Designing a nanobody against Arabidopsis TCHQD

A protein surface rich in charged side chains poses a problem of exchange. Those groups are already well satisfied by water, and a binder that displaces the water has to offer something in return. The surface in this case belonged to the glutathione S-transferase TCHQD of Arabidopsis thaliana, and the binder was a 123-residue nanobody.

The target sequence was: MQLYHHPYSIDSQRVRLALEEKGIDYTSYHVNPITGKHMDPSFFRMNPNAKLPVFRNGSHIILDTIEIIEYLERIAEVSSGIEDATFNREVVEWMRKIREWESKLFTLAHIPDNRRLYVSKFLRMVVIARMAESPDLASAYHRKLREAYDTEDKLKDPGALRRSKDHLLRLLDEVETKLEGTTYLAGNEFSMADVMLIPVLARLSLLDLEEEYISSRKNLAEYWALVRRRPSYKKVIGRYFNGWRKYATLVKTWMFVRVRSLLRKY

The starting nanobody was: QVQLQESGGGLVQPGGSLRLSCAASGFTFSSYAMSWVRQAPGEGREWVSSISGYGGSTYYADSVKGRFTIARDNVKNTLYLLMDSLKSDDTAVYYCARDYRYSGSYDEYFDYWGQGTQVTVSS

Structure prediction before any mutation:
């Protein structure tokens, strides 16, 4: 089993948490979307939406986070002969509800405009170069270019940003209320609902927003402290969000983007 | 408000083809698996086909496998069923249904249904 992902991608973290919690062995391939590696023609043929993560088991390729998790549930059930009672209707409803929050727009709104626009220009130039290199994929690359412009338009719309924030606040209030009565999101046992939520909370921590969104909610704050003790969290998220690894990744990514831009080699 | 509206049914000769469409609104279409279910006169509902939210996985009943193709367009919020090599046994009202699960399954708990479209295969 192979996973193409990036350690700082929310959906990549969701799939990796599911794999680790289920004890499923996999081969990890890092693909940094800020460098445009996800737009390389060979990767793009396998993944025409150019989104992470990409899960592969033999000839079976799954591109959607929730579909990957449901596939992993089925593999675990077949392998063990035991249905997982913690993967039920409530879990699926929480997974869908959490998925509906647009984390990309929220994240980009907290990045300084000059840095964001510089990376956006770089990535658009990468797409244009790939269109020239692979004419058979030109239609699909053109769609990605249009999506990049549409995202920039949404970032100029204060209403879209406010709706994303208001949606997050409603989601976290629902979570706070639920956690009054249960240890984990969908009951007293850890489930795939928690796998979907934990990377949202980790993103808020990465953006220095814990106090505003997490600490202000007593039950959510206790939950956040609890889930960070899990081995899966430490391996998938904790080791990448602290200290030298975060700094090294940032420096390496910026150097790559700046050097490639200066050389006009996309 | 969830709405599902089927179209494209009609009268066709045995061996003919039809394409059914289902227009979806009132929910995030790509977040749900979708299914086709049919009901012949005087019979119970029979599951026909399912497709996962992003269309990565497709499932077919043995009675239609190789003849029917399920597809979806998440930009147009539309579910399709391409029916080839139609038989008289395929005569039924065809319903578009929203599957509770994200990827299609044999566990057919559908929370919303369309009104149906009639398909008649007659010589």

Every structure and binding outcome described here came from computational prediction, and none was measured. Residues are numbered sequentially along each chain, with no antibody numbering scheme. Each mutant was made from and compared with the best design so far, called the reference. The first reference was the starting nanobody, which could not be placed reliably on the target.

Consider Y54S+Y109W, which left predicted binding as poor as before. The binder traded an aromatic ring for a small hydroxyl side chain in CDR2, its second binding loop, and gained a larger ring in CDR3, its third. No dependable complex emerged, and the edits were dropped.

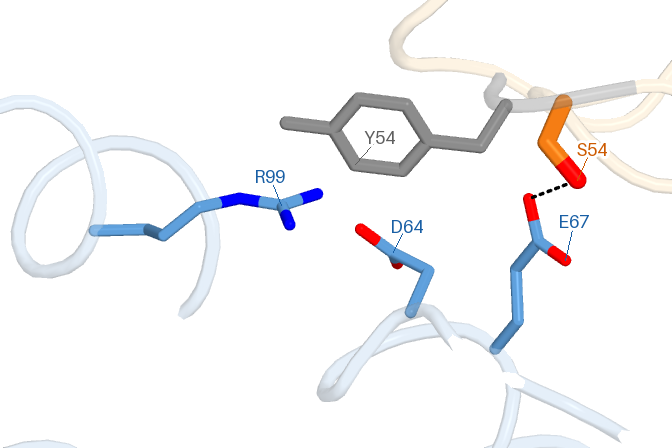
Y54S is shown near target Asp64, Glu67 and Arg99, with the old side chain gray, the new one orange and target residues blue. The close-ups each come from a single predicted structure, whose polar contacts are dashed; only those that persist from model to model count as bonds in the text.

Introducing R101K+S103H into the binder left its predicted affinity unchanged. Lysine kept the positive charge in CDR3, while histidine put a polar ring in place of a small hydroxyl. The binder's position remained uncertain, and the reference stood.

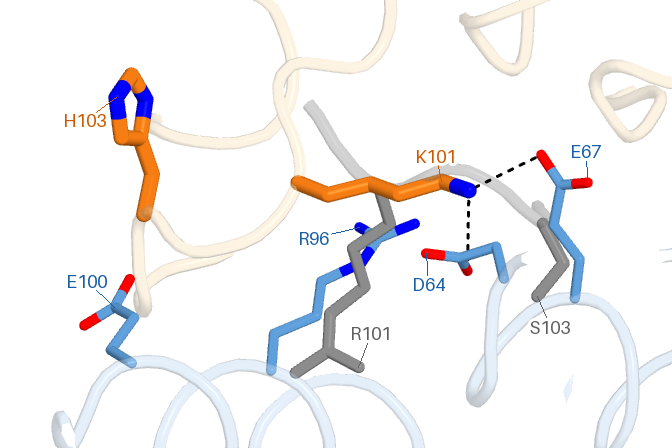
R101K+S103H is shown with target Asp64, Glu67, Arg96 and Glu100, the old binder laid onto the new pose.

Carrying T28Y+Y100H, the binder was expected to attach just as weakly. An added aromatic ring in CDR1 and a smaller, more polar one in CDR3 gave no trustworthy contacts, and neither was kept.

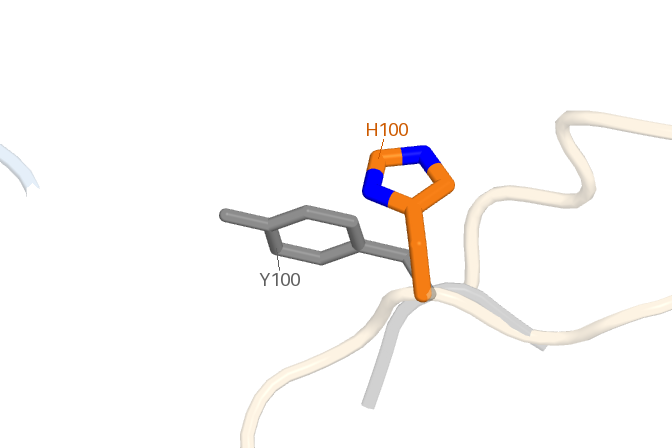
Y100H is shown with the old binder laid onto the new pose and no target residue near enough to draw.

The pair Y54S+G104P tended to leave modelled binding alone. Proline restricts a backbone that glycine leaves flexible, but this restraint on CDR3, together with the smaller CDR2 residue, did not settle the binder on the target. The reference stayed.

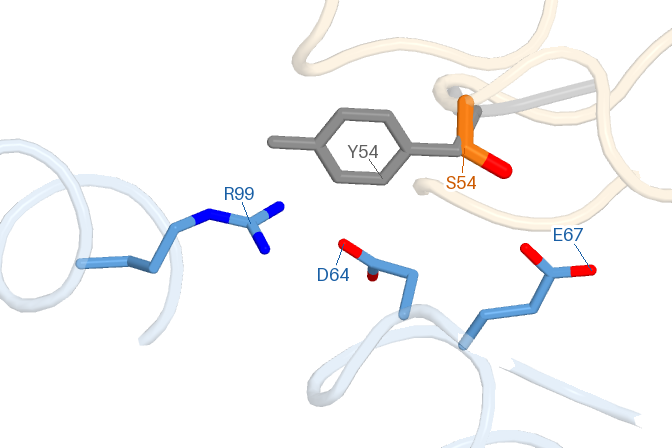
Y54S is shown near target Asp64, Glu67 and Arg99.

Introducing Y54S+Y106W left computed affinity equally poor. With one ring removed from CDR2 and another enlarged in CDR3, there was still no reliable binding geometry. This mutant nevertheless became the reference, so binder Ser54 and Trp106 were carried forward without evidence of a benefit.

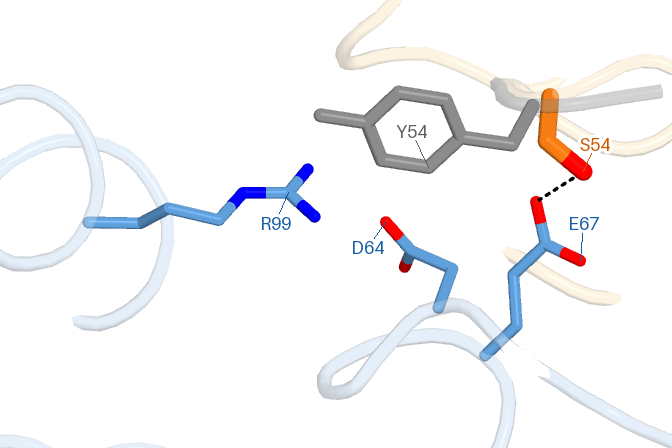
Y54S appears beside target Asp64, Glu67 and Arg99.

Carrying W106Y+D107K+E108P, the binder was predicted to attach no more firmly. These edits restored the tyrosine, removed two negative charges from CDR3 and added a positive one. Even that shift in charge left the complex undefined, and the mutant was set aside.

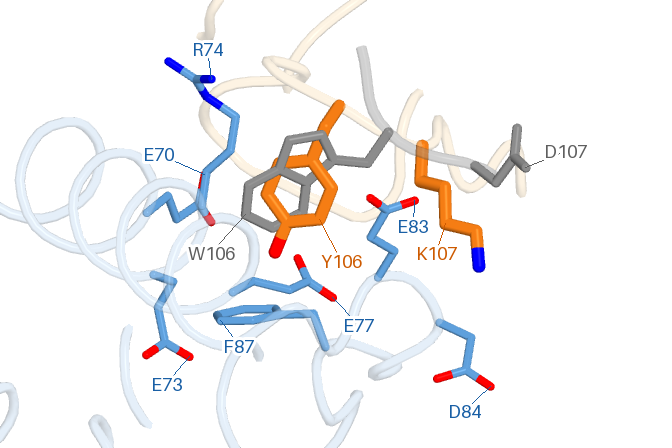
W106Y and D107K are shown with target residues including Arg74, Glu77, Glu83 and Asp84.

Consider S31R+W106Y, which made no difference to the poor predicted binding. A long, positively charged side chain in CDR1 accompanied the restored tyrosine, but neither could be assigned a partner on the target. The reference was retained.

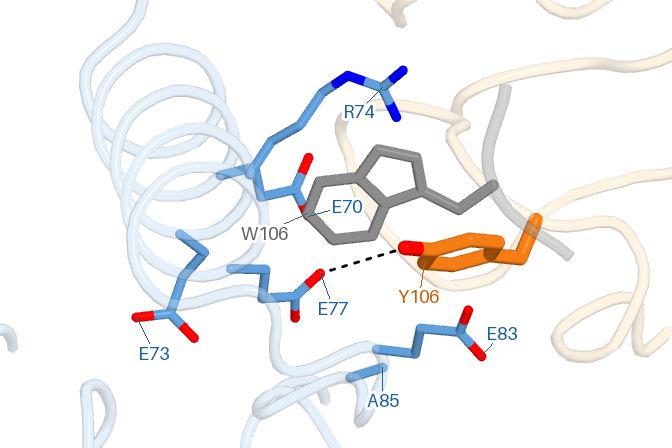
W106Y is shown with target residues including Glu70, Glu73, Arg74 and Glu77.

Introducing S103T+W106Y left the expected affinity where it was. Threonine kept the CDR3 hydroxyl and added a methyl group, but the binder's placement stayed unresolved and the edits were discarded.

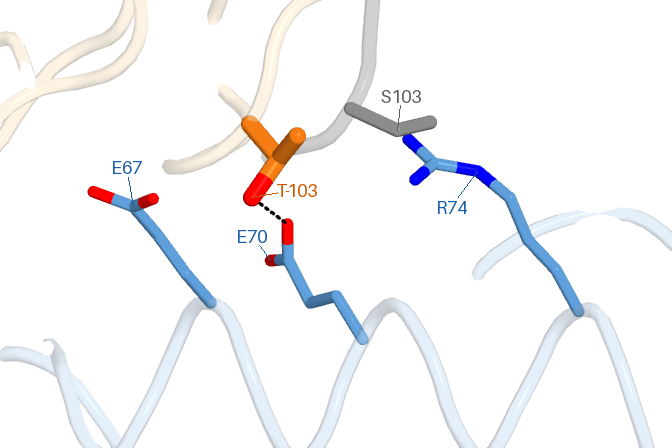
S103T is shown near target Glu67, Glu70 and Arg74.

With Y100F+W106Y, the binder was modelled as holding on equally weakly. Removing the hydroxyl from one CDR3 ring and shrinking another yielded no credible interface, so the reference stood.

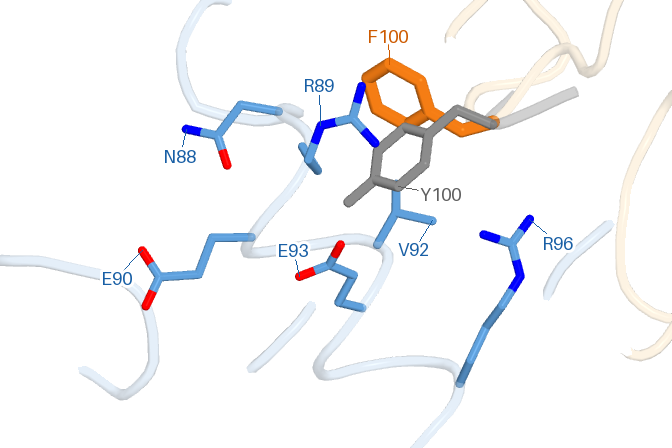
Y100F is shown with target residues including Asn88, Arg89, Val92 and Arg96.

Consider S105Y+W106Y+E108S, which improved predicted binding. The nanobody now took up a defined position. In CDR3, its new Tyr105 lay against target Arg74, its Tyr106 grazed the same arginine, and its Ser108 made no lasting contact.

A tyrosine ring offers a broad face to the flat charged group and hydrocarbon stem of arginine, which serine cannot do, so Tyr105 was a plausible source of the gain. W106Y had not helped in earlier combinations, but it or the loss of negative charge at position 108 may have contributed here. All three edits passed into the new reference.

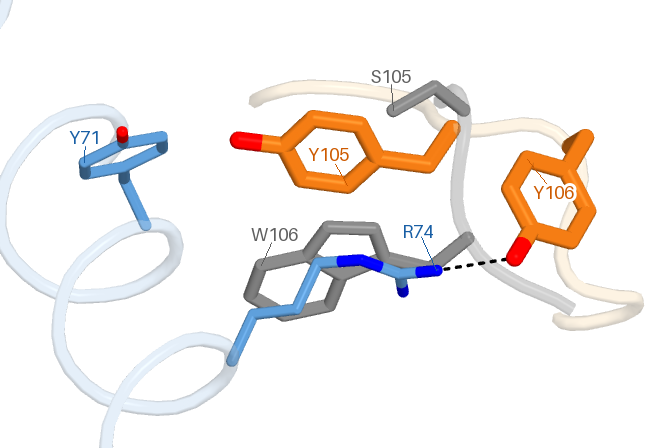
W106Y and S105Y are shown with target Tyr71 and Arg74, the old binder laid onto the new pose.

Introducing G53S+S57N+D107K+S108P increased the predicted affinity. In CDR2, binder Gly53 had lacked a steady partner, whereas Ser53 formed hydrogen bonds to target Glu67, including through the backbone. Binder Ser54 also gained a backbone hydrogen bond to that glutamate. Binder Ser57 had bonded to Glu67, but the longer Asn57 bonded instead to the backbone of target Ile61, in a strand.

In CDR3, Lys107 only brushed target Glu83, and Pro108, like the serine before it, had no steady contact. Binder Tyr102 gave up its contacts with target Asp64 and Glu67 and settled against Arg96, while binder Tyr105 gained packing against target Tyr71. Surrounding a carboxylate with hydroxyl and backbone donors probably helped to replace its lost water, although no single edit could be credited. This mutant became the reference.

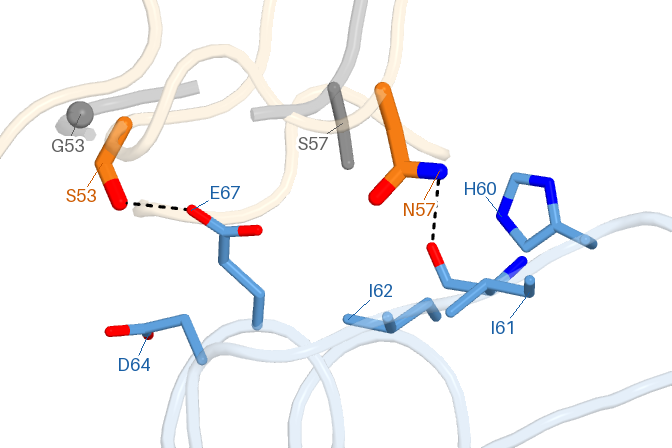
S57N and G53S are shown with target His60, Ile61, Ile62, Asp64 and Glu67.

Carrying Y100W, the binder was expected to attach with about equal firmness. Its Tyr100, in CDR3, had rested against target Phe87, Arg89 and Val92. Tryptophan exchanged Phe87 for Asn88 but kept the other contacts, including a backbone hydrogen bond to target Arg96. Elsewhere, binder Ser31 came against Arg96 and binder Tyr109 hydrogen-bonded to target Asp84, while binder Tyr105 lost target Tyr71. The patch seemed to accept either ring, with gains and losses roughly cancelling. The reference kept Tyr100.

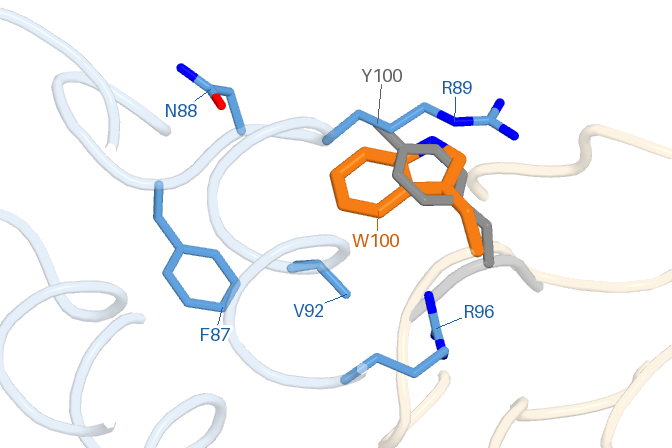
Y100W is shown with target Phe87, Asn88, Arg89, Val92 and Arg96.

Consider Y100W+Y106W, which worsened predicted binding. Trp100 made the same contacts as it had alone, and binder Ser31 again met target Arg96. Binder Tyr106 had leaned on target Arg74, whereas Trp106 reached Glu70 as well, and binder Lys107 gained packing and a salt bridge with target Glu77. However, binder Tyr105 now lost its packing against Arg74 as well as Tyr71.

Since Y100W alone was roughly neutral, the comparison pointed to Y106W, at least in this combination. The larger ring may have displaced its neighbour from the arginine, at a cost that the new salt bridge did not repay. Neither edit was kept.

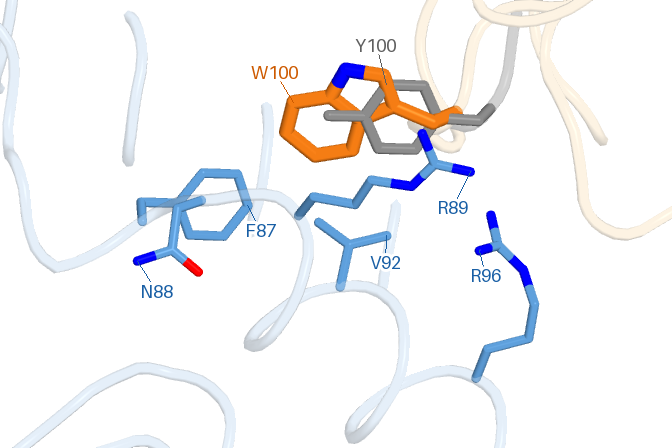
Y100W appears among target Phe87, Asn88, Arg89, Val92 and Arg96.

Introducing N57S+Y112S sharply decreased the computed affinity, and the binder could no longer be placed with confidence. Its Asn57 had supplied the hydrogen bond to target Ile61, but an earlier reference had docked with serine there. Binder Tyr112 had made no steady target contact, so the contacts did not explain the size of the loss. That tyrosine may have supported the shape of CDR3 from within the nanobody. The reference was unchanged.

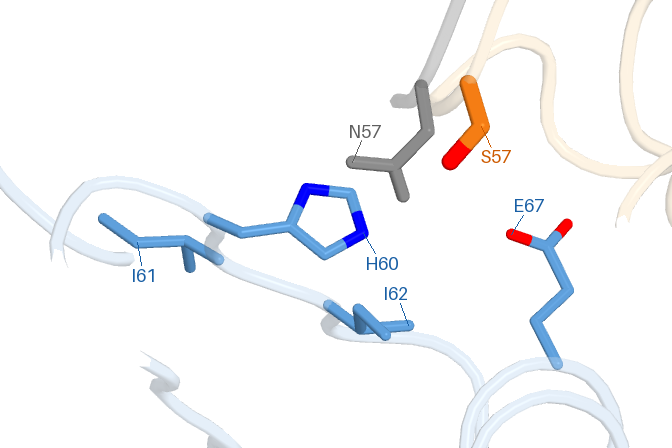
N57S is shown with target His60, Ile61, Ile62 and Glu67.

Carrying N57S+S103T, the binder was predicted to attach less firmly. Its Ser57 lost the bond to the target Ile61 backbone and found no replacement. Binder Thr103 kept serine's packing and backbone hydrogen bond with target Glu70, and added a further hydrogen bond there and packing against Glu67. Binder Ser31 gained contact with target Arg96, while binder Tyr105 lost target Tyr71.

Serine was probably too short to reach the strand, though threonine's extra methyl may also have shifted CDR3. Because this mutant kept a defined position despite Ser57, it also suggested that Y112S had contributed to the previous, larger loss. The edits were not adopted.

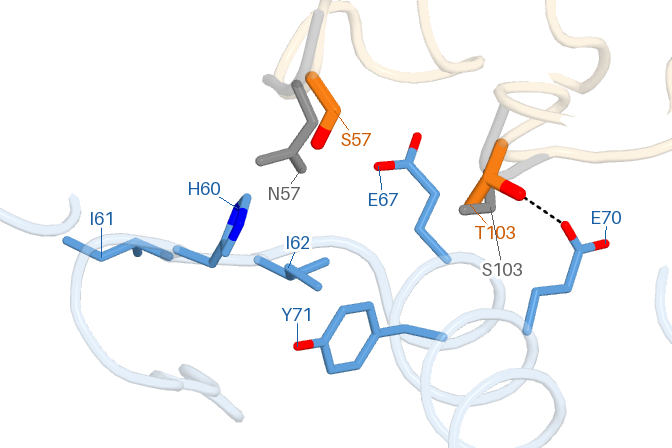
S103T and N57S are shown with target residues including Ile61, Glu67, Glu70 and Tyr71.

The best design overall was therefore the reference established by G53S+S57N+D107K+S108P, which differed from the start by G53S+Y54S+S57N+S105Y+D107K+E108P. Its predicted binding was far better than that of the starting nanobody, although the modelled interface was still weak.

Its sequence was: QVQLQESGGGLVQPGGSLRLSCAASGFTFSSYAMSWVRQAPGEGREWVSSISSSGGNTYYADSVKGRFTIARDNVKNTLYLLMDSLKSDDTAVYYCARDYRYSGYYKPYFDYWGQGTQVTVSS

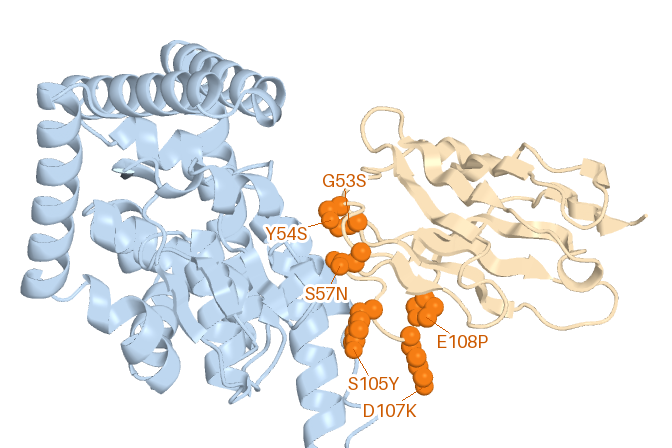
The whole final complex is shown with the target pale blue, the binder pale orange and the side chains that differ from the start as orange spheres.

Taken together, the predictions favored small hydrogen-bond donors in CDR2. Binder Ser52, Ser53 and Ser54 gathered around target Glu67, while the longer amide of binder Asn57 reached the backbone of target Ile61. The neighbouring acidic patch was met by CDR3, where binder Arg101 formed salt bridges with target Glu70 and Glu73, and binder Tyr102 and Ser103 made backbone hydrogen bonds to Glu70.

Against the target's arginines and nonpolar groups, the favored design used aromatic rings. Binder Tyr105 and Tyr106 shared target Arg74, with Tyr105 also reaching Tyr71. Binder Tyr32 and Tyr102 lay against target Arg96, and binder Tyr109 against target Phe87. Binder position 100 accepted tyrosine or tryptophan beside target Arg89 and Val92.

The predictions argued against enlarging binder Tyr106 to tryptophan and against shortening Asn57 or Tyr112 to serine, though each warning came from combined edits. They also gave no reason to pursue extra contacts at the expense of existing ones, particularly the packing of binder Tyr105 on target Arg74 and the bond from binder Asn57 to the target strand.